# Fitting a minibinder to a Caulobacter sulfotransferase domain

How can a small helical protein grip a surface where charged groups lie beside greasy ones? This site on a sulfotransferase domain-containing protein from Caulobacter mixes arginines and aspartates with aromatic rings and leucines. Covering nonpolar surface is generally favorable, but stripping water from a charge has a cost.

Target sequence: MIVWLASFPRSGNTLLRSVLRGVFGLETFSKYEPAGSPSMDQRLTDLIGVTKYEGDFGAFSTAAREADDLSIIKTHDGPEGLDKAIYVVRDGLVATDSYRHYRTATEGRQVSWLEVLAADRPFDNWSLHLDAWRPLERPETLLVRYEDLVGAPEAEIARIAAFLGRPALARWVDPWETVNSIGPNFFRRGKADRPASITSDEAEAFMALHGEWMGRLGY

Starting binder: MEKEIKEIFEELLSRYDGPKTKEEFQDLVIQLVIEKSEKEGLDLELLFGNFMAEFMEEIISLLRKFVDTQEEAEEGLDEIVDLFDAFFERN

Modelled complex:
């Protein structure tokens, strides 16, 4: 049985994976991390509870869908079929700005606001990702807001437990409050809000293209 | 912002002899970016993005002291990005 962890990039995927590990004792796969791929830093692997799949992803996902065992799989791609999903959403302005900076860092060049604002793929465009997943209408889909998971984690954990049919095995302890050992004070706090890196003009341009979903989601 | 990211890189070069492992070097990079952000009151995610955009190739080159191959050095850079990613929102 598959449960997808679906999100636009920068929308709280890692936080949710750490909750699944810490509260439910559940490890997770990533569509993008087969066995033999480069490992992320071990400190992160332990925090998230990463499991890697063998061989071709298509073969893995076909077998996992038909198995009795639960396979939880991270994706930023559009939906494939009718499998259960937890869809994590974050304020689109914050997520899109964060994705710009992430791409700037990873691509080694300045990525413009327009490139992330008006990208033509669901993977790269907040509203197109929501259009593809339709998390307000899609059957067997739990919508989780990043802001609620940060601000009211116990309530969201109860919703996740009911959705998965799995008991919470531990209380949630935010690992950012306890994980100062990765580097000098690096993880003292998780990011709960974005400072004013977003200009007024950028916010207006965002609302012109993404305002419909912002309104539908109550952002 | 050009000034601030250049200052980070200059400080990194001045302290390059300190780290003895890849992980110690990666931690130094992260520490210097965070410290500059705090000192100057700059958005950390914006500062990190600009720093990496300017100095990605130089950081990969510096990682070669600690690893045997170009591929391992590029992976070491990706690990720095992953650590910041986990800080910012957990990817």
């Amino acid at each position: 049985m598959i449960v997808w962890l679906a999100s636009f990039p920068r929308s709280g995927n890692t936080l949710l994976r750490s909750v699944l590990r810490g509260v439910f004792g559940l490890e997770t796969f990533s569509k993008y991390e087969p066995a033999g791929s480069p490992s992320m830093d071990q400190r992160l692997t332990d925090l998230i509870g990463v499991t890697k799949y063998e061989g071709d992803f298509g073969a893995f996902s076909t077998a996992a869908r038909e198995a009795d065992d639960l396979s939880i799989i991270k994706t930023h791609d559009g939906p494939e079929g009718l499998d259960k999903a937890i869809y994590v959403v974050r304020d689109g302005l914050v997520a899109t700005d964060s994705y710009r900076h992430y791409r700037t860092a990873t691509e080694g060049r300045q990525v413009s606001w327009l490139e992330v604002l008006a990208a033509d793929r669901p993977f790269d465009n907040w509203s197109l990702h929501l259009d593809a997943w339709r998390p307000l209408e899609r059957p067997e889909t739990l919508l989780v807001r990043y802001e609620d998971l940060v601000g009211a984690p116990e309530a969201e954990i109860a919703r996740i437990a009911a959705f998965l049919g799995r008991p919470a095995l531990a209380r949630w302890v935010d690992p950012w409050e306890t994980v100062n050992s990765i580097g000098p004070n690096f993880f003292r706090r998780g990011k709960a809000d974005r400072p004013a890196s977003i200009t007024s003009d950028e916010a207006e341009a965002f609302m012109a293209l993404h305002g419909e979903w912002m309104g539908r989601l109550g952002y | 912002m050009e000034k601030e990211i250049k200052e980070i890189f200059e400080e990194l070069l001045s302290r390059y002899d300190g780290p003895k492992t890849k992980e110690e070097f990666q931690d130094l990079v992260i520490q210097l970016v965070i410290e500059k952000s705090e000192k100057e009151g700059l958005d950390l995610e914006l500062l990190f993005g600009n720093f990496m955009a300017e100095f990605m190739e130089e950081i990969i080159s510096l990682l070669r002291k600690f690893v045997d191959t170009q591929e391992e050095a590029e992976e070491g850079l990706d690990e720095i990005v992953d650590l910041f990613d986990a800080f910012f929102e957990r990817n």

All structures and outcomes here come from computational prediction of the interface, and none is confirmed by experiment. Every mutation is in the binder, and each mutant is compared with the working design, which changes only when a mutant outranks it.

## 1. E45D

Binder E45, in helix 3, forms a salt bridge with target R10, hydrogen-bonds to S98 and rests against H101. What happens when the acid is shortened?

Result: Predicted affinity is essentially unchanged. D45 keeps the salt bridge and hydrogen bond, suggesting that either length serves.

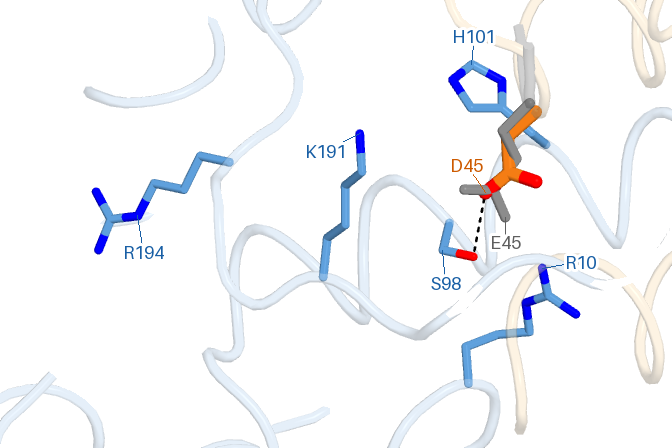
E45D, with the old side chain gray, the new one orange, and target residues including R10, S98 and H101 blue. The close-ups each come from a single predicted structure, whose polar contacts are dashed; some don't hold up in repeat predictions, and the text doesn't count them.

## 2. N91Q

The binder's terminal N91 has no stable partner. Does a longer amide matter?

Result: The mutant is predicted to bind about as well. Q91 hydrogen-bonds to the target's R189 backbone, and through its own backbone to Y146, perhaps merely replacing bonds to water.

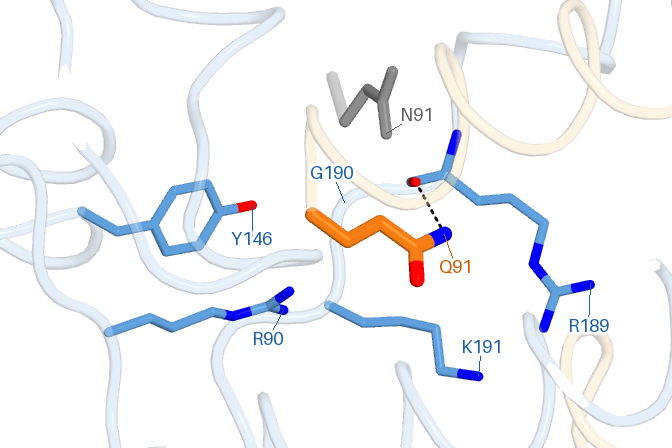
N91Q near target Y146 and R189, with the old binder laid onto the new pose.

## 3. V81Y, D82W, E89S

In binder helix 4, V81 grazes target Y102 and T106, while D82 brushes target M40 and L44. Binder E89 meets target R10 and hydrogen-bonds to the G12 backbone. How do two aromatics and a serine fare?

Result: Predicted affinity falls sharply. No reliable pose emerges; crowding by the rings and loss of the acid are both possible causes.

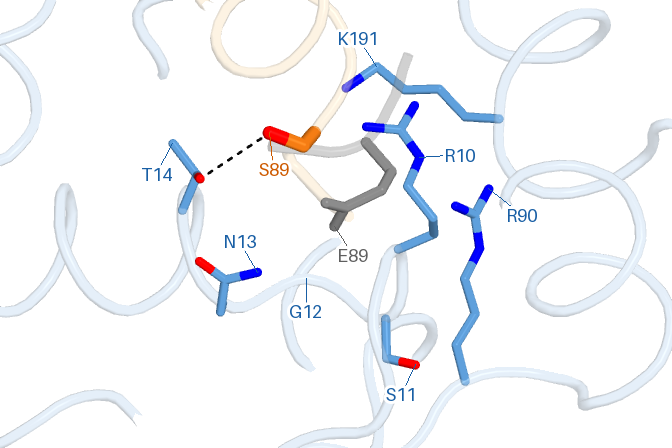
E89S near target R10, G12 and T14.

## 4. L46P, A86Q, R90K

Binder L46, in helix 3, touches target H101. In helix 4, A86 meets target L44 and F187, and R90 meets target L15 and W176. What do proline, glutamine and lysine do here?

Result: This mutant is predicted to bind far worse, and its placement is uncertain. Proline may disrupt the helix, though its effect is not isolated.

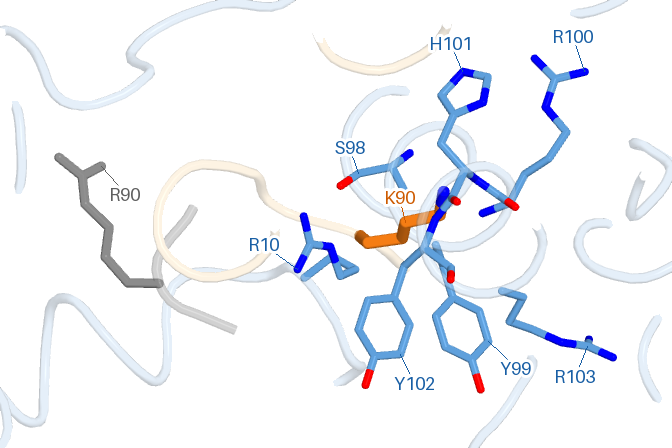
R90K laid onto the earlier pose, with target R10, H101 and Y102.

## 5. F87M

Binder F87, in helix 4, lies against target F186 and F187. What if a flexible chain replaces its ring?

Result: Predicted affinity holds about level. M87 touches both phenylalanines, so nonpolar contact may matter more than aromaticity.

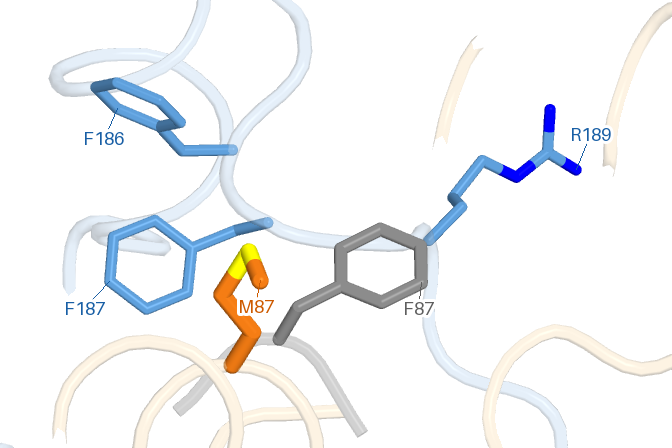
F87M beside target F186 and F187.

## 6. M52F, A86K, N91D

Binder M52, in helix 3, covers target A105, binder A86 faces target L44 and F187, and the terminal N91 is free. What follows from adding a ring and two charges?

Result: Predicted affinity is much lower, with no dependable pose. Both mutants that put a long polar residue at position 86 fare poorly, hinting at a tight nonpolar space, but both carry other mutations.

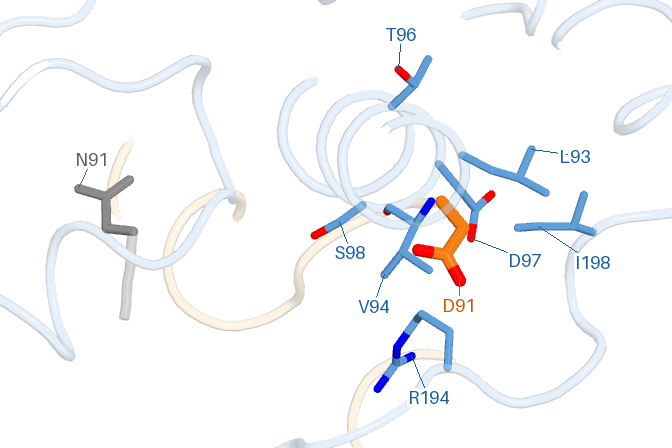
N91D laid onto the earlier pose, with target D97, S98 and R194.

## 7. E45L

Binder E45 pairs with target R10 and bonds to S98. How does nonpolar leucine compare?

Result: Predicted affinity drops steeply, and the complex cannot be modelled confidently. Since aspartate is tolerated, the missing carboxylate is the likely cause.

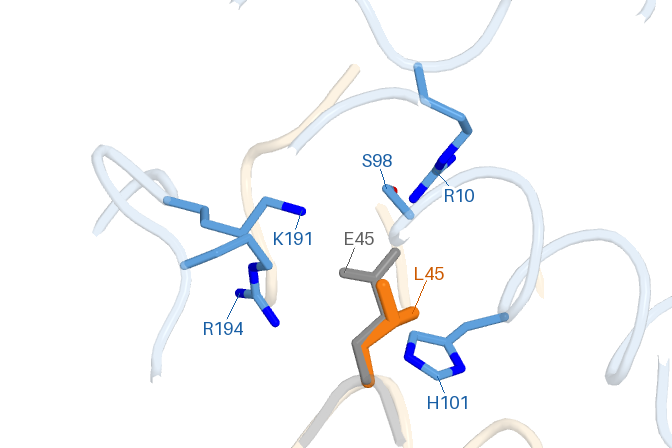
E45L laid onto the earlier pose, near target R10, S98 and H101.

## 8. Q31M, E79D, L83M

Binder Q31, in helix 2, lacks a steady contact. In helix 4, E79 skims target S39 and D41, and L83 nestles among target D41, R43, L44, F186 and F187. What do two methionines and a shorter acid change?

Result: The mutant is predicted to bind worse, without a trustworthy pose. Replacing the well-surrounded L83 is a plausible but unseparated cause.

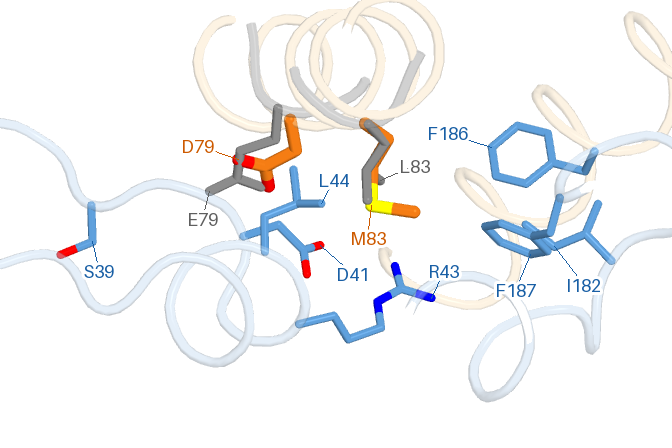
L83M and E79D near target S39, D41, L44 and F186.

## 9. D43F

Binder D43 sits in a loop against target S197. How does a large hydrophobe fare there?

Result: Predicted affinity is lower. The pose is unresolved, but a ring may suit this polar spot less than a small acid does.

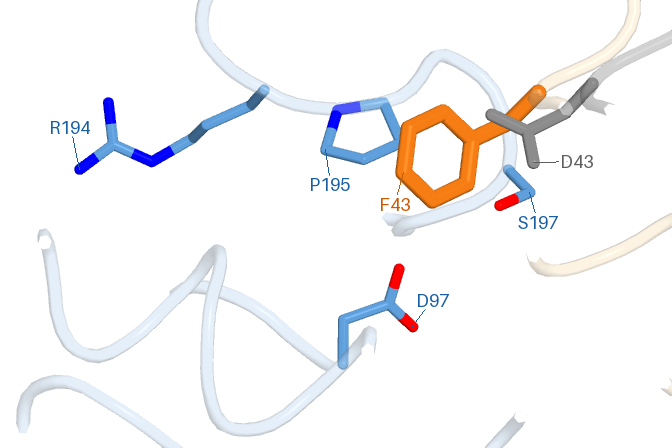
D43F near target D97 and S197.

## 10. G49N

Binder G49, in helix 3, lightly touches target H101, T104 and A105. What happens when it gains a side chain?

Result: The mutant is predicted to bind much worse and finds no clear placement. Glycine probably allows a close approach that asparagine obstructs.

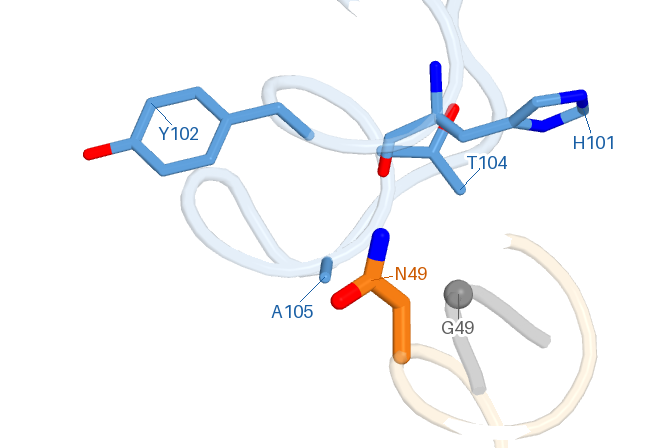
G49N facing target H101, T104 and A105.

## 11. A53W

One turn along, binder A53 meets the target loop at G108 and R109. What does tryptophan's bulk do?

Result: Predicted affinity falls a long way. Without a reliable structure, a clash with the loop remains an inference.

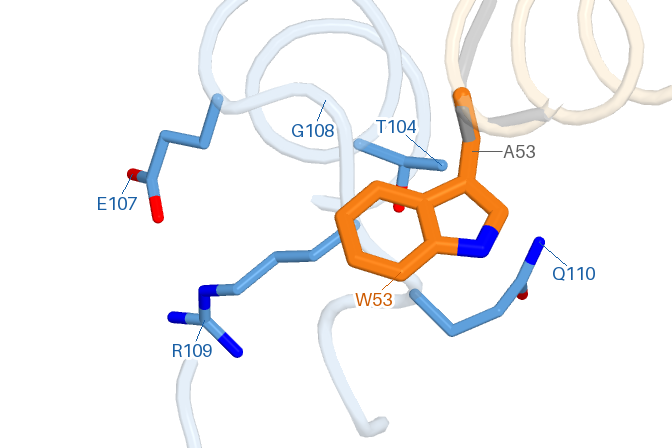
A53W laid onto the earlier pose, beside target G108 and R109.

## 12. F48G

Binder F48, also in helix 3, leans on target A105. What if its side chain is removed?

Result: Predicted affinity is far lower, and the pose is uncertain. Glycine may both remove packing and loosen the helix.

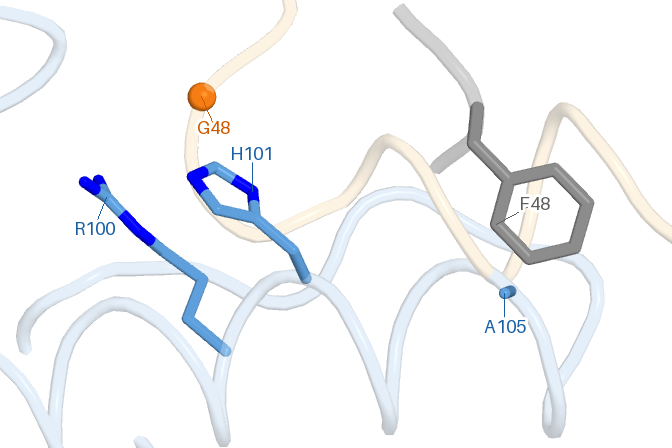
F48G laid onto the earlier pose, near target H101 and A105.

## 13. F87L

Binder F87 contacts target F186 and F187. How does the smaller leucine compare?

Result: Predicted binding is much the same, so the starting sequence remains the working design. L87 keeps only target F186, again suggesting latitude among hydrophobes.

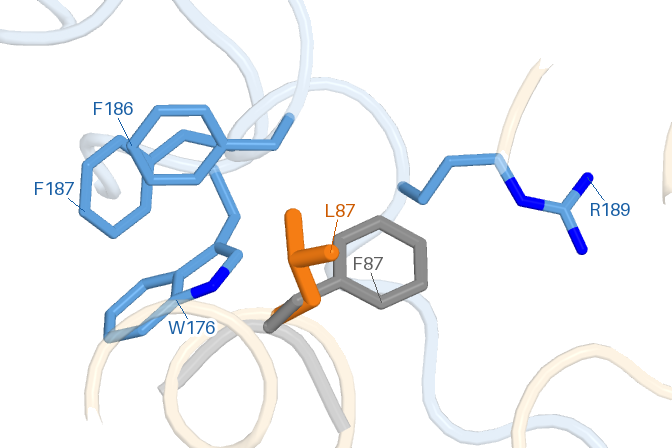
F87L near target W176, F186 and F187.

## 14. D85F, F87I, F88V

In binder helix 4, D85 forms a salt bridge with target R10 and touches Y102. Binder F87 meets the target's phenylalanine pair, and binder F88 rests on R10. What if the acid becomes a ring and both rings become branched chains?

Result: Predicted affinity rises greatly, and this becomes the working design. F85 lies against target R10, H101 and Y102, and its backbone hydrogen-bonds to R10. I87 retains both phenylalanines, while V88 only grazes R10. The new aromatic packing plausibly outweighs the lost salt bridge, although no mutant tests D85F alone.

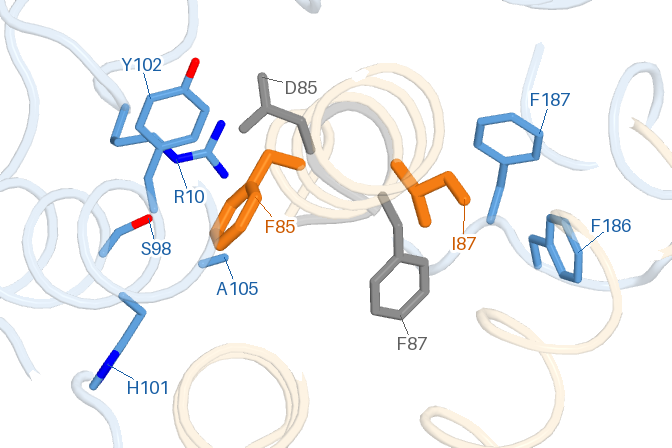
D85F and F87I with target R10, H101, Y102, F186 and F187.

## 15. E79Q

In the new working design, E79 in helix 4 has no lasting target contact. Does removing its charge matter?

Result: Predicted affinity is higher, and the mutation is carried forward. Q79 hydrogen-bonds to the target's S39 backbone and touches M40. The amide may help by donating a hydrogen bond and easing repulsion from target D41.

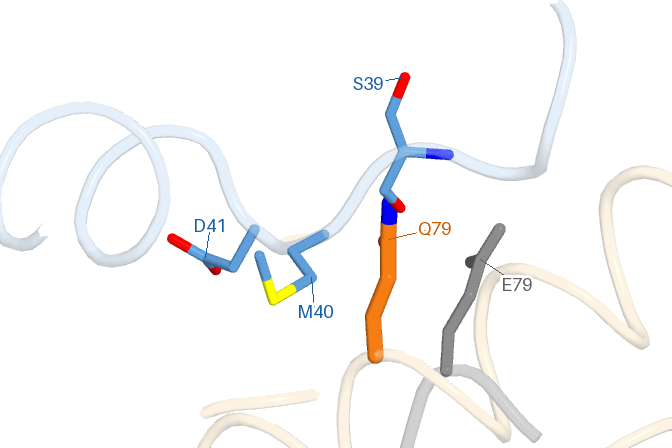
E79Q beside target S39, M40 and D41.

## 16. R90L

Binder R90 touches target L15 and W176 and now forms a salt bridge with D174. What does leucine do in its place?

Result: The mutant is predicted to bind better and becomes the working design. L90 settles against target T14, L15 and V179, a largely nonpolar patch that probably suits leucine better than arginine. Nearby, binder E89 gains a salt bridge with target R10 but loses its hydrogen bond to G12.

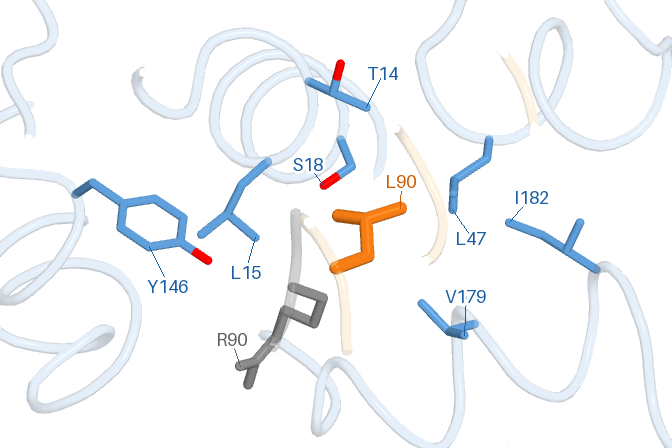
R90L among target T14, L15 and V179.

## What does this target want?

The best design overall carries E79Q, D85F, F87I, F88V and R90L, and is predicted to bind far better than the start.

Final binder: MEKEIKEIFEELLSRYDGPKTKEEFQDLVIQLVIEKSEKEGLDLELLFGNFMAEFMEEIISLLRKFVDTQEEAEEGLDQIVDLFFAIVELN

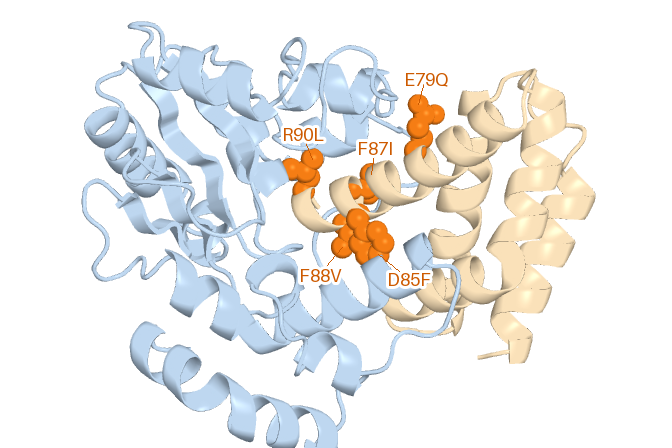
The final complex, with the target pale blue, the binder pale orange and the changed side chains as orange spheres.

Binder helices 3 and 4 carry most of the interface. Along helix 4, the predictions favor a neutral amide at 79, leucine at 90 and the combination of F85, I87 and V88, with the ring against target R10, H101 and Y102. Position 87 accepts several hydrophobes. Keeping binder L83, A86 and E89 looks prudent, though that evidence comes from combined mutations.

Along helix 3, they favor phenylalanine at 48, small residues at 49 and 53, and an acid at 45. In the final model that acid still bonds to target S98, while binder E89 supplies the salt bridge to target R10.

The predictions argue against added bulk at 49 or 53, glycine at 48, and hydrophobes replacing the acids at 43 or 45. Nonpolar side chains appear to help where they meet nonpolar surface and have room to fit.